# Side-chain swaps in an antibody Fv against a DUF5348 domain-containing protein

The site on this Pseudomonadaceae DUF5348 domain-containing protein poses a problem of mixed chemistry. A loop rich in carboxylates lies beside strands bearing aliphatic side chains, arginines and a glutamate. A binder must accommodate both signs of charge while compensating for the water it displaces from them.

Target sequence: MLKPGVRYLLIDLDESIPGYLLDNIYYEDGHRCGELKDGTFYYNMIDGITGEPKYPDGRAGHLDGMEIIRVGDGLRFRLEPEDA

Starting Fv: VH: EVQLQQSGPELVQPGASVKISCKTSGYTFTKNRMHWVKQSHGKSLEWIGGINPRKGEASYKQSFKDKATLTVDKSSSTAYMELNSLTSEDSAVYYCATWGNLYWGQGTLVTVSA VL: DILLTQSPAILSVSPGERVSFSCRASQSVGVYFHWFQQRINGSPRLLIEYASKLISGIPSRFSGSGSGTDFTLTINSVESEDIADYYCQQMLQDPRTFGSGTKLEIK

Structure prediction before any mutation:
């Protein structure tokens, strides 16, 4: 269960940090890019190459414990509190 | 635009130490793990270790735990690898690499004189 | 440690031919698997990330396939600039490991 008011970094196996969750809202570089709702991770941004939504129905992954599992390729991003 | 610029070649005597730098630019230094890779004359690539630049925490291949020390300086966006107690077996090109090994430094040749 | 076995050690082909590089992992790495090119006197260059995703700027004649333990890099029409050594790498876990490489020669 993610704590209210706590930023959770998304961190891949190579310690890359694309963004963070705060109050179930996903941010990249300060911009709201998606949300975590009912265990489903949504990413609402447009693919800059195709001009189409990167995920047509917004569903980009799901929460499994303290990890987000990306659709398609199953890449894992652990959720870590930013020095809470 | 992303650059990993390594320090120049080293010619050193057995038993000495060397510290190789990897200065980064064009991305946020703390958002990606920095890896170090050895390539001996036989062209084998061998992972030495990696360092989390945000936390300063390093992980090493077991054979390098007593040979290599990885550090970072966040203020200069620079990663370092120190190799100690050098022998001829340490003669190699050493690379830094980041972003899942998308970006590589140009390599640093270390030659340990016989 | 996860052992990566590349085969063959040397591939010798004519320009325009299709060539495939094989790499096998000693245990499943899922899709946490990369392919690299290294030309003489150059740094390794990432070609394919996560088994099949072509890196921006890499020619479309390169492709990757596989998951788990068996992986293939393919060049569908080899060009002279493709003369290089090719390496696989797993990045599922530390220690990260590389295959021993396959040298591509062009007649």
């Amino acid at each position: 269960m993610l704590k209210p008011g706590v930023r959770y970094l998304l961190i891949d196996l190579d310690e890359s940090i694309p963004g963070y969750l705060l109050d179930n809202i996903y941010y990249e570089d300060g911009h709201r890019c998606g949300e975590l709702k009912d265990g489903t991770f949504y990413y609402n941004m447009i693919d800059g190459i195709t001009g189409e939504p990167k995920y047509p129905d917004g569903r980009a992954g799901h929460l499994d414990g303290m990890e987000i599992i990306r659709v398609g390729d199953g890449l894992r991003f652990r959720l870590e509190p930013e020095d809470a | 635009e992303v650059q990993l610029q390594q320090s120049g070649p080293e010619l050193v005597q057995p038993g000495a130490s060397v510290k190789i730098s990897c200065k980064t630019s064009g991305y946020t230094f703390t958002k990606n793990r920095m890896h170090w890779v050895k390539q001996s004359h036989g062209k084998s690539l061998e992972w030495i270790g990696g360092i989390n630049p945000r936390k300063g925490e390093a992980s090493y291949k077991q054979s390098f735990k007593d040979k290599a020390t990885l550090t970072v300086d966040k203020s200069s966006s620079t990663a370092y690898m120190e190799l100690n107690s050098l022998t001829s077996e340490d003669s190699a090109v050493y690379y830094c690499a980041t972003w899942g090994n998308l970006y590589w430094g140009q390599g640093t040749l270390v030659t340990v004189s016989a | 440690d996860i052992l990566l076995t590349q085969s063959p050690a040397i591939l010798s082909v004519s320009p325009g031919e299709r060539v495939s590089f094989s790499c096998r992992a000693s245990q499943s790495v899922g899709v946490y698997f990369h392919w690299f090119q290294q030309r003489i006197n150059g740094s390794p260059r990432l070609l394919i990330e996560y088994a099949s995703k072509l890196i921006s700027g890499i020619p479309s004649r390169f492709s990757g396939s596989g998951s788990g333990t068996d992986f293939t890099l393919t060049i569908n029409s080899v060009e002279s600039e493709d003369i290089a050594d090719y390496y696989c790498q797993q990045m599922l876990q530390d220690p990260r490991t590389f295959g021993s490489g396959t040298k591509l020669e062009i007649k």

The prefixes H: and L: mark the binder's heavy and light chains, and unprefixed residues belong to the target. Numbering runs sequentially along each chain rather than following an antibody scheme. All structures and binding changes described here are computational predictions, not experimental observations. Each variant is compared with the parent sequence, meaning the best design up to that point.

## H:G56D and H:G100K

H:G56 in CDR-H2 has no stable target contact, while H:G100 in CDR-H3 hydrogen-bonds to D14 through its backbone. Together, the swaps are predicted to make the Fv bind better, and both are carried forward.

H:K100 keeps the backbone bond and packs against D14, whereas H:D56 still finds no lasting partner. H:R33 trades its backbone bond to D14 for a salt bridge, and H:R54 and H:K55 now lie near the like-charged R78. A cation beside the acidic loop plausibly helps, but neither swap is tested alone.

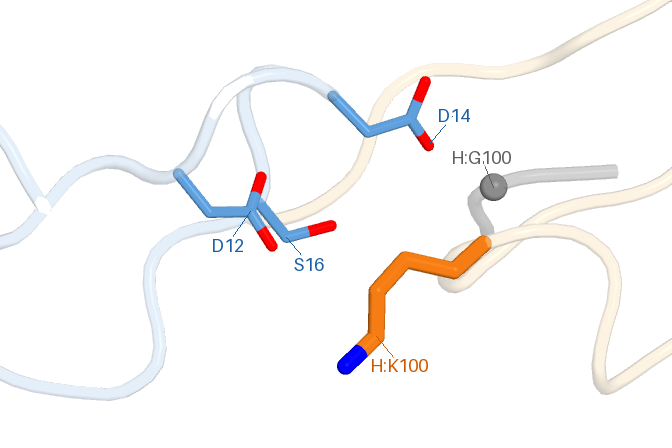
H:G100K, with the old residue in gray, the new side chain in orange and target residues D12, D14 and S16 in blue. Here and below, any dashes link polar atoms that lie close in one sampled model; the description keeps to bonds found in a majority of the models.

## L:K53H

L:K53 in CDR-L2 forms a salt bridge with D73 but sits close to R70. Per the model, histidine here probably leaves affinity about the same, and lysine is retained.

L:H53 hydrogen-bonds to D73. Elsewhere, H:K100 stops packing against D14, and L:R96 loses its hydrogen bond to the L13 backbone. Reduced repulsion from R70 may offset the weaker attractions.

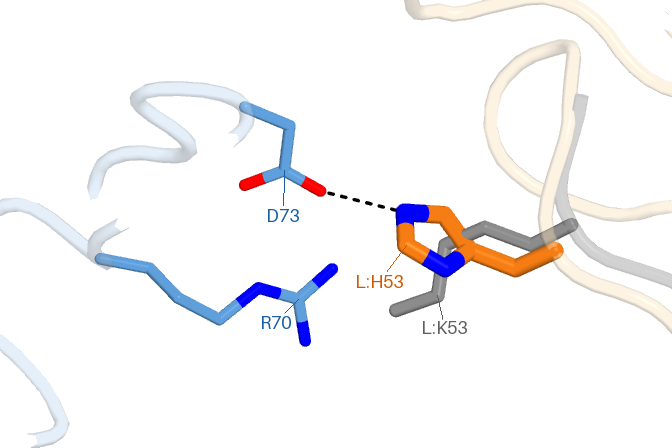
L:K53H beside target residues R70 and D73.

## H:R33E and L:Y32W

H:R33 in CDR-H1 lies against D14 and E15 and ion-pairs with D14. L:Y32 in CDR-L1 contacts L13 and L75 and hydrogen-bonds to the R76 backbone. Once both swaps are made, the Fv is expected to grip more loosely than the parent sequence, so neither is kept.

The binding pose changes. H:E33 now contacts L13, while L:W32 lies against P18, Y43 and F77 and hydrogen-bonds to E28 and Y43. Charge reversal beside the acidic loop, the larger ring, or both could disfavor the original arrangement.

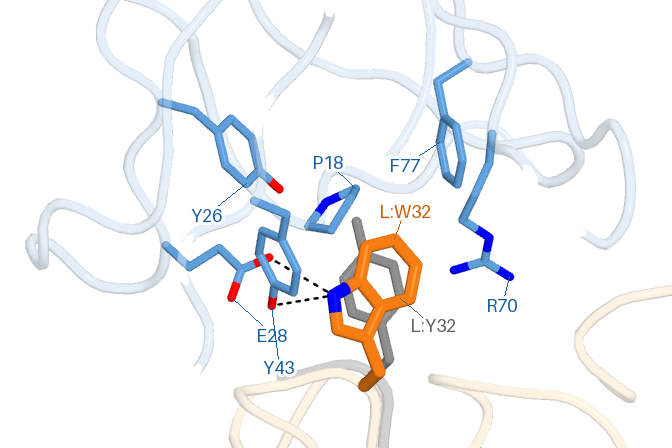
L:Y32W, with the earlier binder superposed on the variant's pose, among target residues P18, Y26, E28, Y43, R70 and F77.

## H:K100R

H:K100 touches only D14, through packing and a backbone hydrogen bond. Arginine registers as a predicted improvement on the parent sequence and is adopted.

H:R100 still packs against D14, and now forms a salt bridge with D12 and a hydrogen bond to S16. Its broad guanidinium group probably spans partners that the lysine amine does not reach.

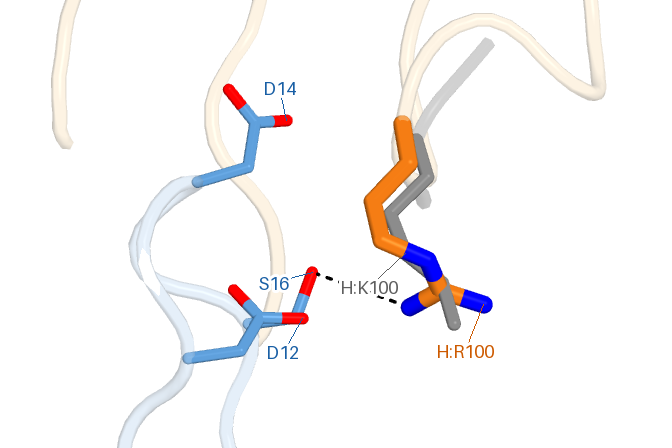
H:K100R with target residues D12, D14 and S16.

## H:R33N

This variant replaces the arginine that covers D14 and E15 and pairs with D14. When binding is computed, the result is a large loss relative to the parent sequence, which stands.

No reliable pose emerges, so new contacts cannot be assigned. A short, neutral amide presumably supplies neither the charge nor the packing surface of arginine.

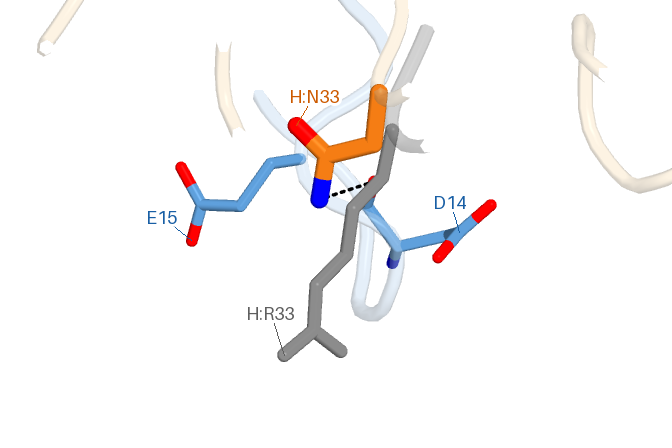
H:R33N with target residues D14 and E15.

## L:V31R

L:V31 in CDR-L1 rests against L75. The swap is predicted to make the Fv bind worse and is dropped.

L:R31 leaves L75 to contact D73 and hydrogen-bond to its backbone, without forming a salt bridge. The polar contact apparently does not repay the loss of a nonpolar one.

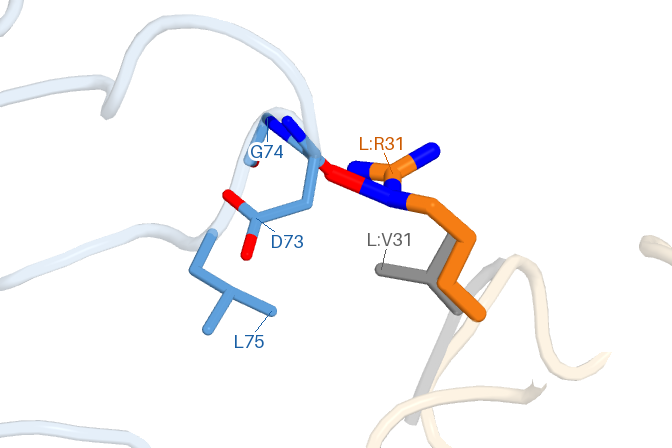
L:V31R near target residues D73, G74 and L75.

## L:L92H

L:L92 in CDR-L3 only grazes L13. According to the model, histidine probably lowers affinity, so leucine stays.

L:H92 is similarly marginal, but the hydrogen bond from L:R96 to the L13 backbone disappears. The cost may be indirect, since the swapped residue's own contacts do not explain it.

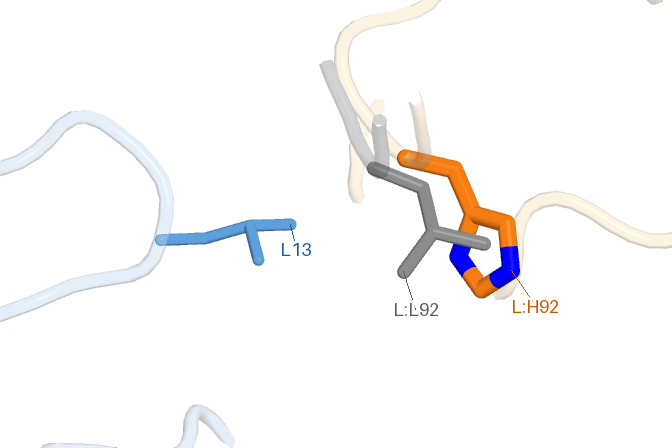
L:L92H beside target residue L13.

## H:R54H

H:R54 in CDR-H2 packs against L9 and I17 and forms a salt bridge with E80, despite the nearby R78. With histidine in place, the Fv is expected to hold the target far more loosely than the parent sequence does, and the swap is discarded.

H:H54 preserves the packing but not the bridge, and H:R33 also loses its bridge to D14. These ion pairs seem to outweigh any relief from repulsion by R78.

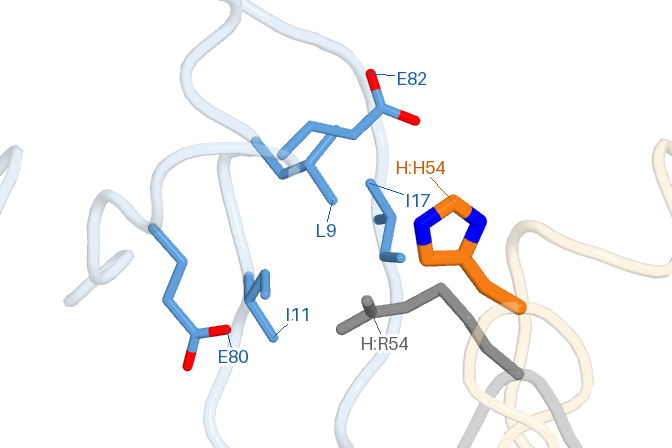
H:R54H among target residues L9, I11, I17, E80 and E82.

## H:R33M

Here H:R33, which packs against D14 and E15 and bridges to D14, becomes methionine. The modelled outcome is a regression from the parent sequence, so arginine remains.

H:M33 keeps the packing without the salt bridge, and L:Y32 and L:R96 lose their bonds to the target backbone. The setback is milder than with asparagine, suggesting that a long side chain does part of the job and positive charge does the rest.

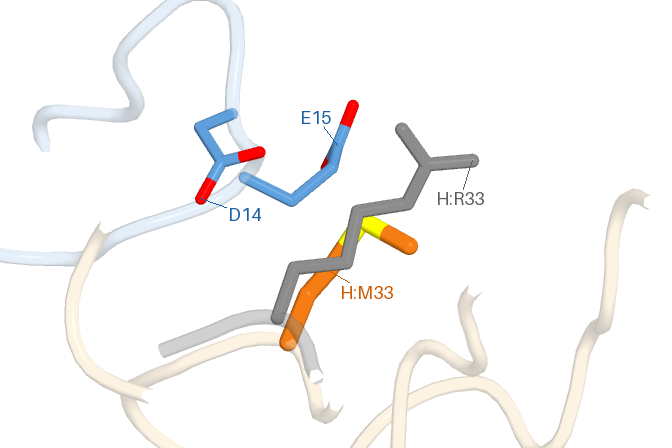
H:R33M with target residues D14 and E15.

## H:R100A

H:R100 engages D12, D14 and S16. Computed binding for the alanine variant shows a loss relative to the parent sequence, which is unchanged.

H:A100 makes only a backbone hydrogen bond to D14, as the original glycine does. This supports a direct contribution from the arginine side chain.

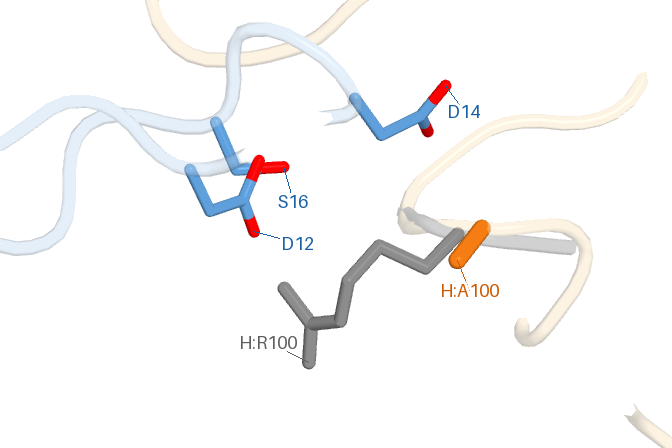
H:R100A with target residues D12, D14 and S16.

## H:K55Q and L:V31F

H:K55 in CDR-H2 pairs with E80 near R78, and L:V31 contacts L75. The two swaps make predicted binding far worse, and neither is retained.

The model cannot place this variant with confidence. Removing a partner for E80 or crowding L75 with a phenyl ring could be responsible, but the effects cannot be separated.

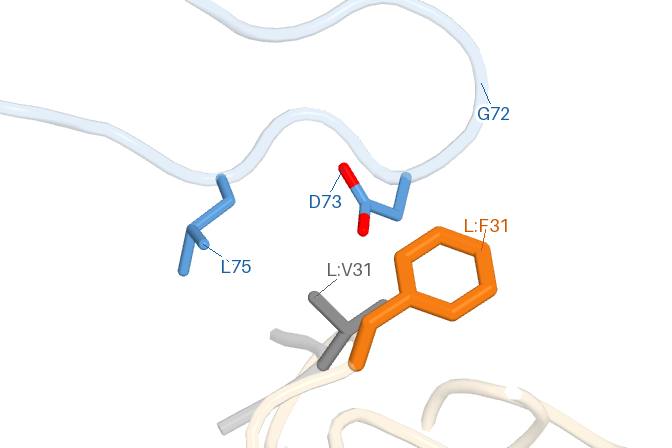
L:V31F near target residues G72, D73 and L75.

## H:N32T and H:R100D

H:N32 in CDR-H1 hydrogen-bonds to S16, while H:R100 contacts D12, D14 and S16. Per the model, this pair probably reduces affinity, and it is set aside.

H:T32 keeps the bond to S16, and both it and H:W99 pack against that serine. H:D100 contacts D14 through packing and a backbone bond, but brings like charges together. The D12 bridge and the bond from L:R96 to L13 are lost. Charge reversal is the likelier cause, given the alanine result, although threonine is not tested alone.

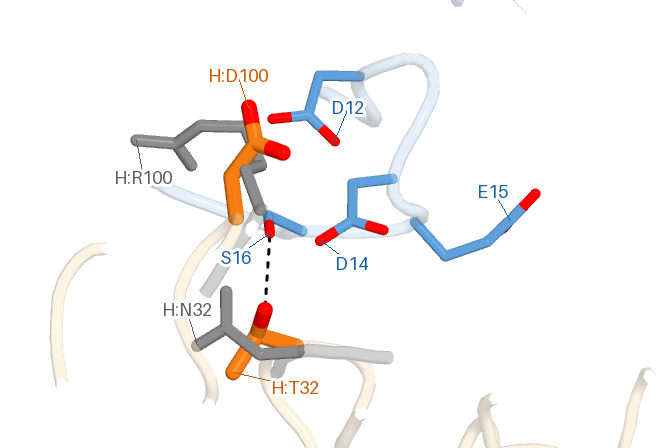
H:R100D and H:N32T with target residues D12, D14, E15 and S16.

## H:K31V

H:K31 in CDR-H1 packs against I17, shares a backbone hydrogen bond with it and forms a salt bridge with D29. Once valine is introduced, the predicted grip is far looser than that of the parent sequence, so lysine is kept.

H:V31 preserves both interactions with I17. Only the D29 bridge is missing, which points to that ion pair as a major contributor.

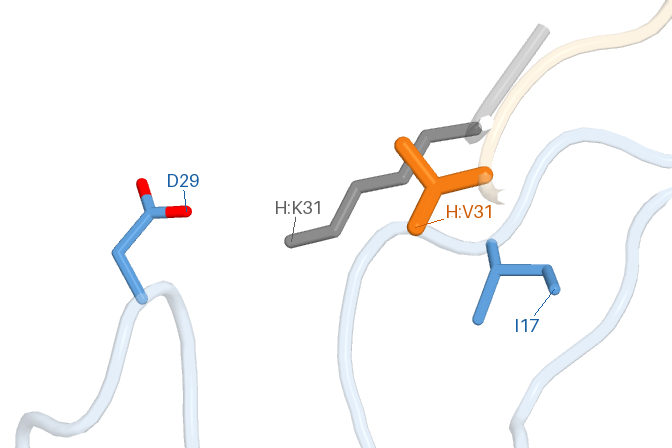
H:K31V with target residues I17 and D29.

## H:N52D and L:Y32P

H:N52 in CDR-H2 lightly brushes E15, and L:Y32 contacts L13, L75 and the R76 backbone. The combination is modelled as a large regression from the parent sequence and is not adopted.

No dependable structure of the complex results. Aspartate may repel E15, while proline removes the phenol ring and may distort CDR-L1.

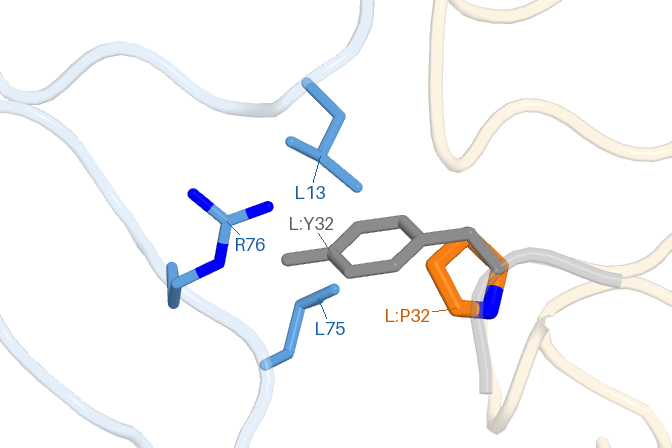
L:Y32P with target residues L13, L75 and R76.

## H:N32H

H:N32 contributes a hydrogen bond to S16. For the histidine variant, computed binding shows a gain over the parent sequence, and the swap is carried forward.

H:H32 also hydrogen-bonds to S16. Imidazole, like an amide, can donate or accept such a bond, but the unchanged contacts leave the gain unexplained.

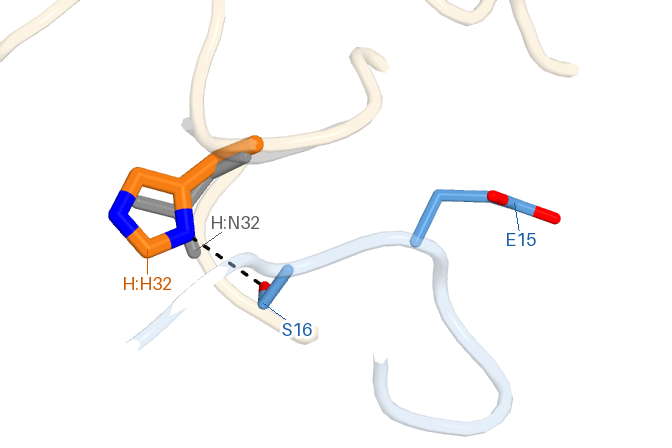
H:N32H beside target residues E15 and S16.

## L:Y32R

L:Y32 lies against L13 and L75 and hydrogen-bonds to the R76 backbone. Arginine is predicted to make the Fv bind worse, so tyrosine stays.

L:R32 still touches both leucines but loses the hydrogen bond. A rigid ring tipped with a hydroxyl probably suits this largely nonpolar patch better than a flexible cation.

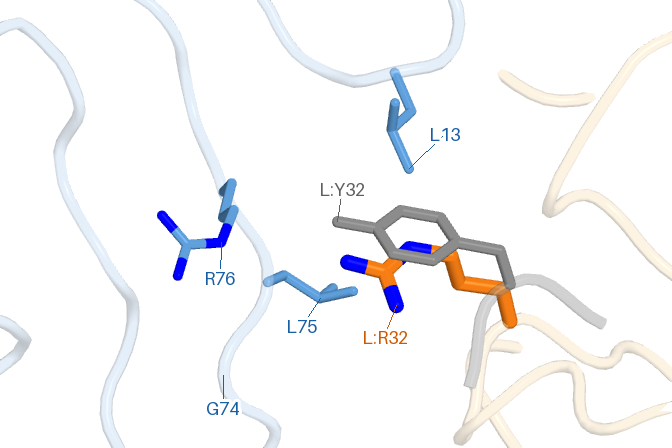
L:Y32R with target residues L13, G74, L75 and R76.

## H:N52D and L:Y32R

In the current parent sequence, H:N52 hydrogen-bonds to E15, and L:Y32 contacts L13, L75 and R76. The model indicates that these swaps together probably lower affinity sharply, and neither is kept.

The variant has no trustworthy pose. Because L:Y32R alone costs less, H:N52D appears to add a penalty in this background, plausibly by setting a carboxylate against E15.

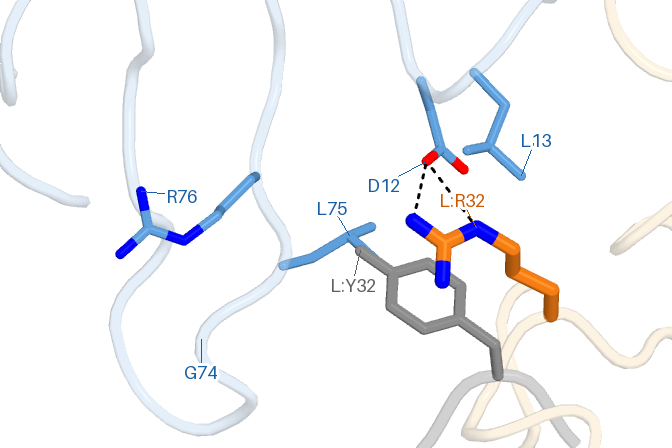
L:Y32R in the double variant, with target residues D12, L13, G74, L75 and R76.

## The combined design: H:N32H, H:G56D and H:G100R

The best design overall carries these three changes. It is predicted to bind far better than the starting Fv, and its interface is modelled with confidence.

Final Fv: VH: EVQLQQSGPELVQPGASVKISCKTSGYTFTKHRMHWVKQSHGKSLEWIGGINPRKDEASYKQSFKDKATLTVDKSSSTAYMELNSLTSEDSAVYYCATWRNLYWGQGTLVTVSA VL: DILLTQSPAILSVSPGERVSFSCRASQSVGVYFHWFQQRINGSPRLLIEYASKLISGIPSRFSGSGSGTDFTLTINSVESEDIADYYCQQMLQDPRTFGSGTKLEIK

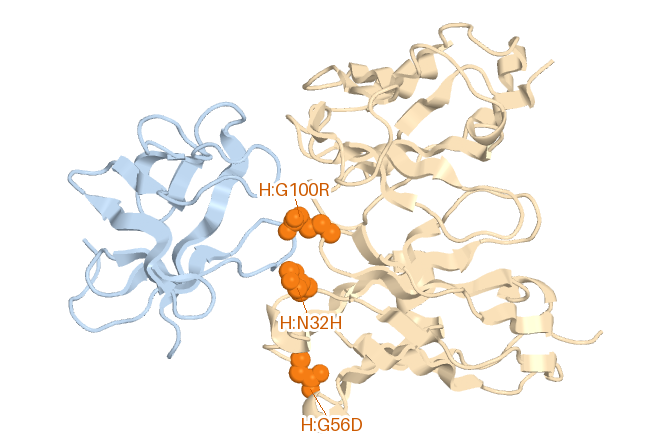
The whole final complex, with the target in pale blue, the binder in pale orange and side chains that differ from the start as orange spheres.

## What the predictions favor

The predictions favor long cationic side chains that each reach a particular carboxylate: H:K31 for D29, H:R33 for D14, H:R54 for E80 and H:R100 for D12. H:K55 also pairs with E80, although its contribution is not isolated. D14 is further enclosed by H:H35, L:M91 and L:R96, none of which is varied. At the loop's edge, the preferred residues are hydrogen-bonding ones, H:H32 for S16 and H:N52 for E15.

On the light-chain side, L13 and L75 are best matched by aromatic or aliphatic residues, namely L:V31, L:L92 and L:Y32, which also bonds to the R76 backbone. L:K53, lying between opposite charges, tolerates histidine.

The model disfavors shortening or neutralizing the heavy-chain cations that form salt bridges. Acids facing the acidic loop also appear unfavorable, although each is tested alongside another swap. Extra positive charge is no general remedy, since arginine in place of L:V31 or L:Y32 weakens predicted binding.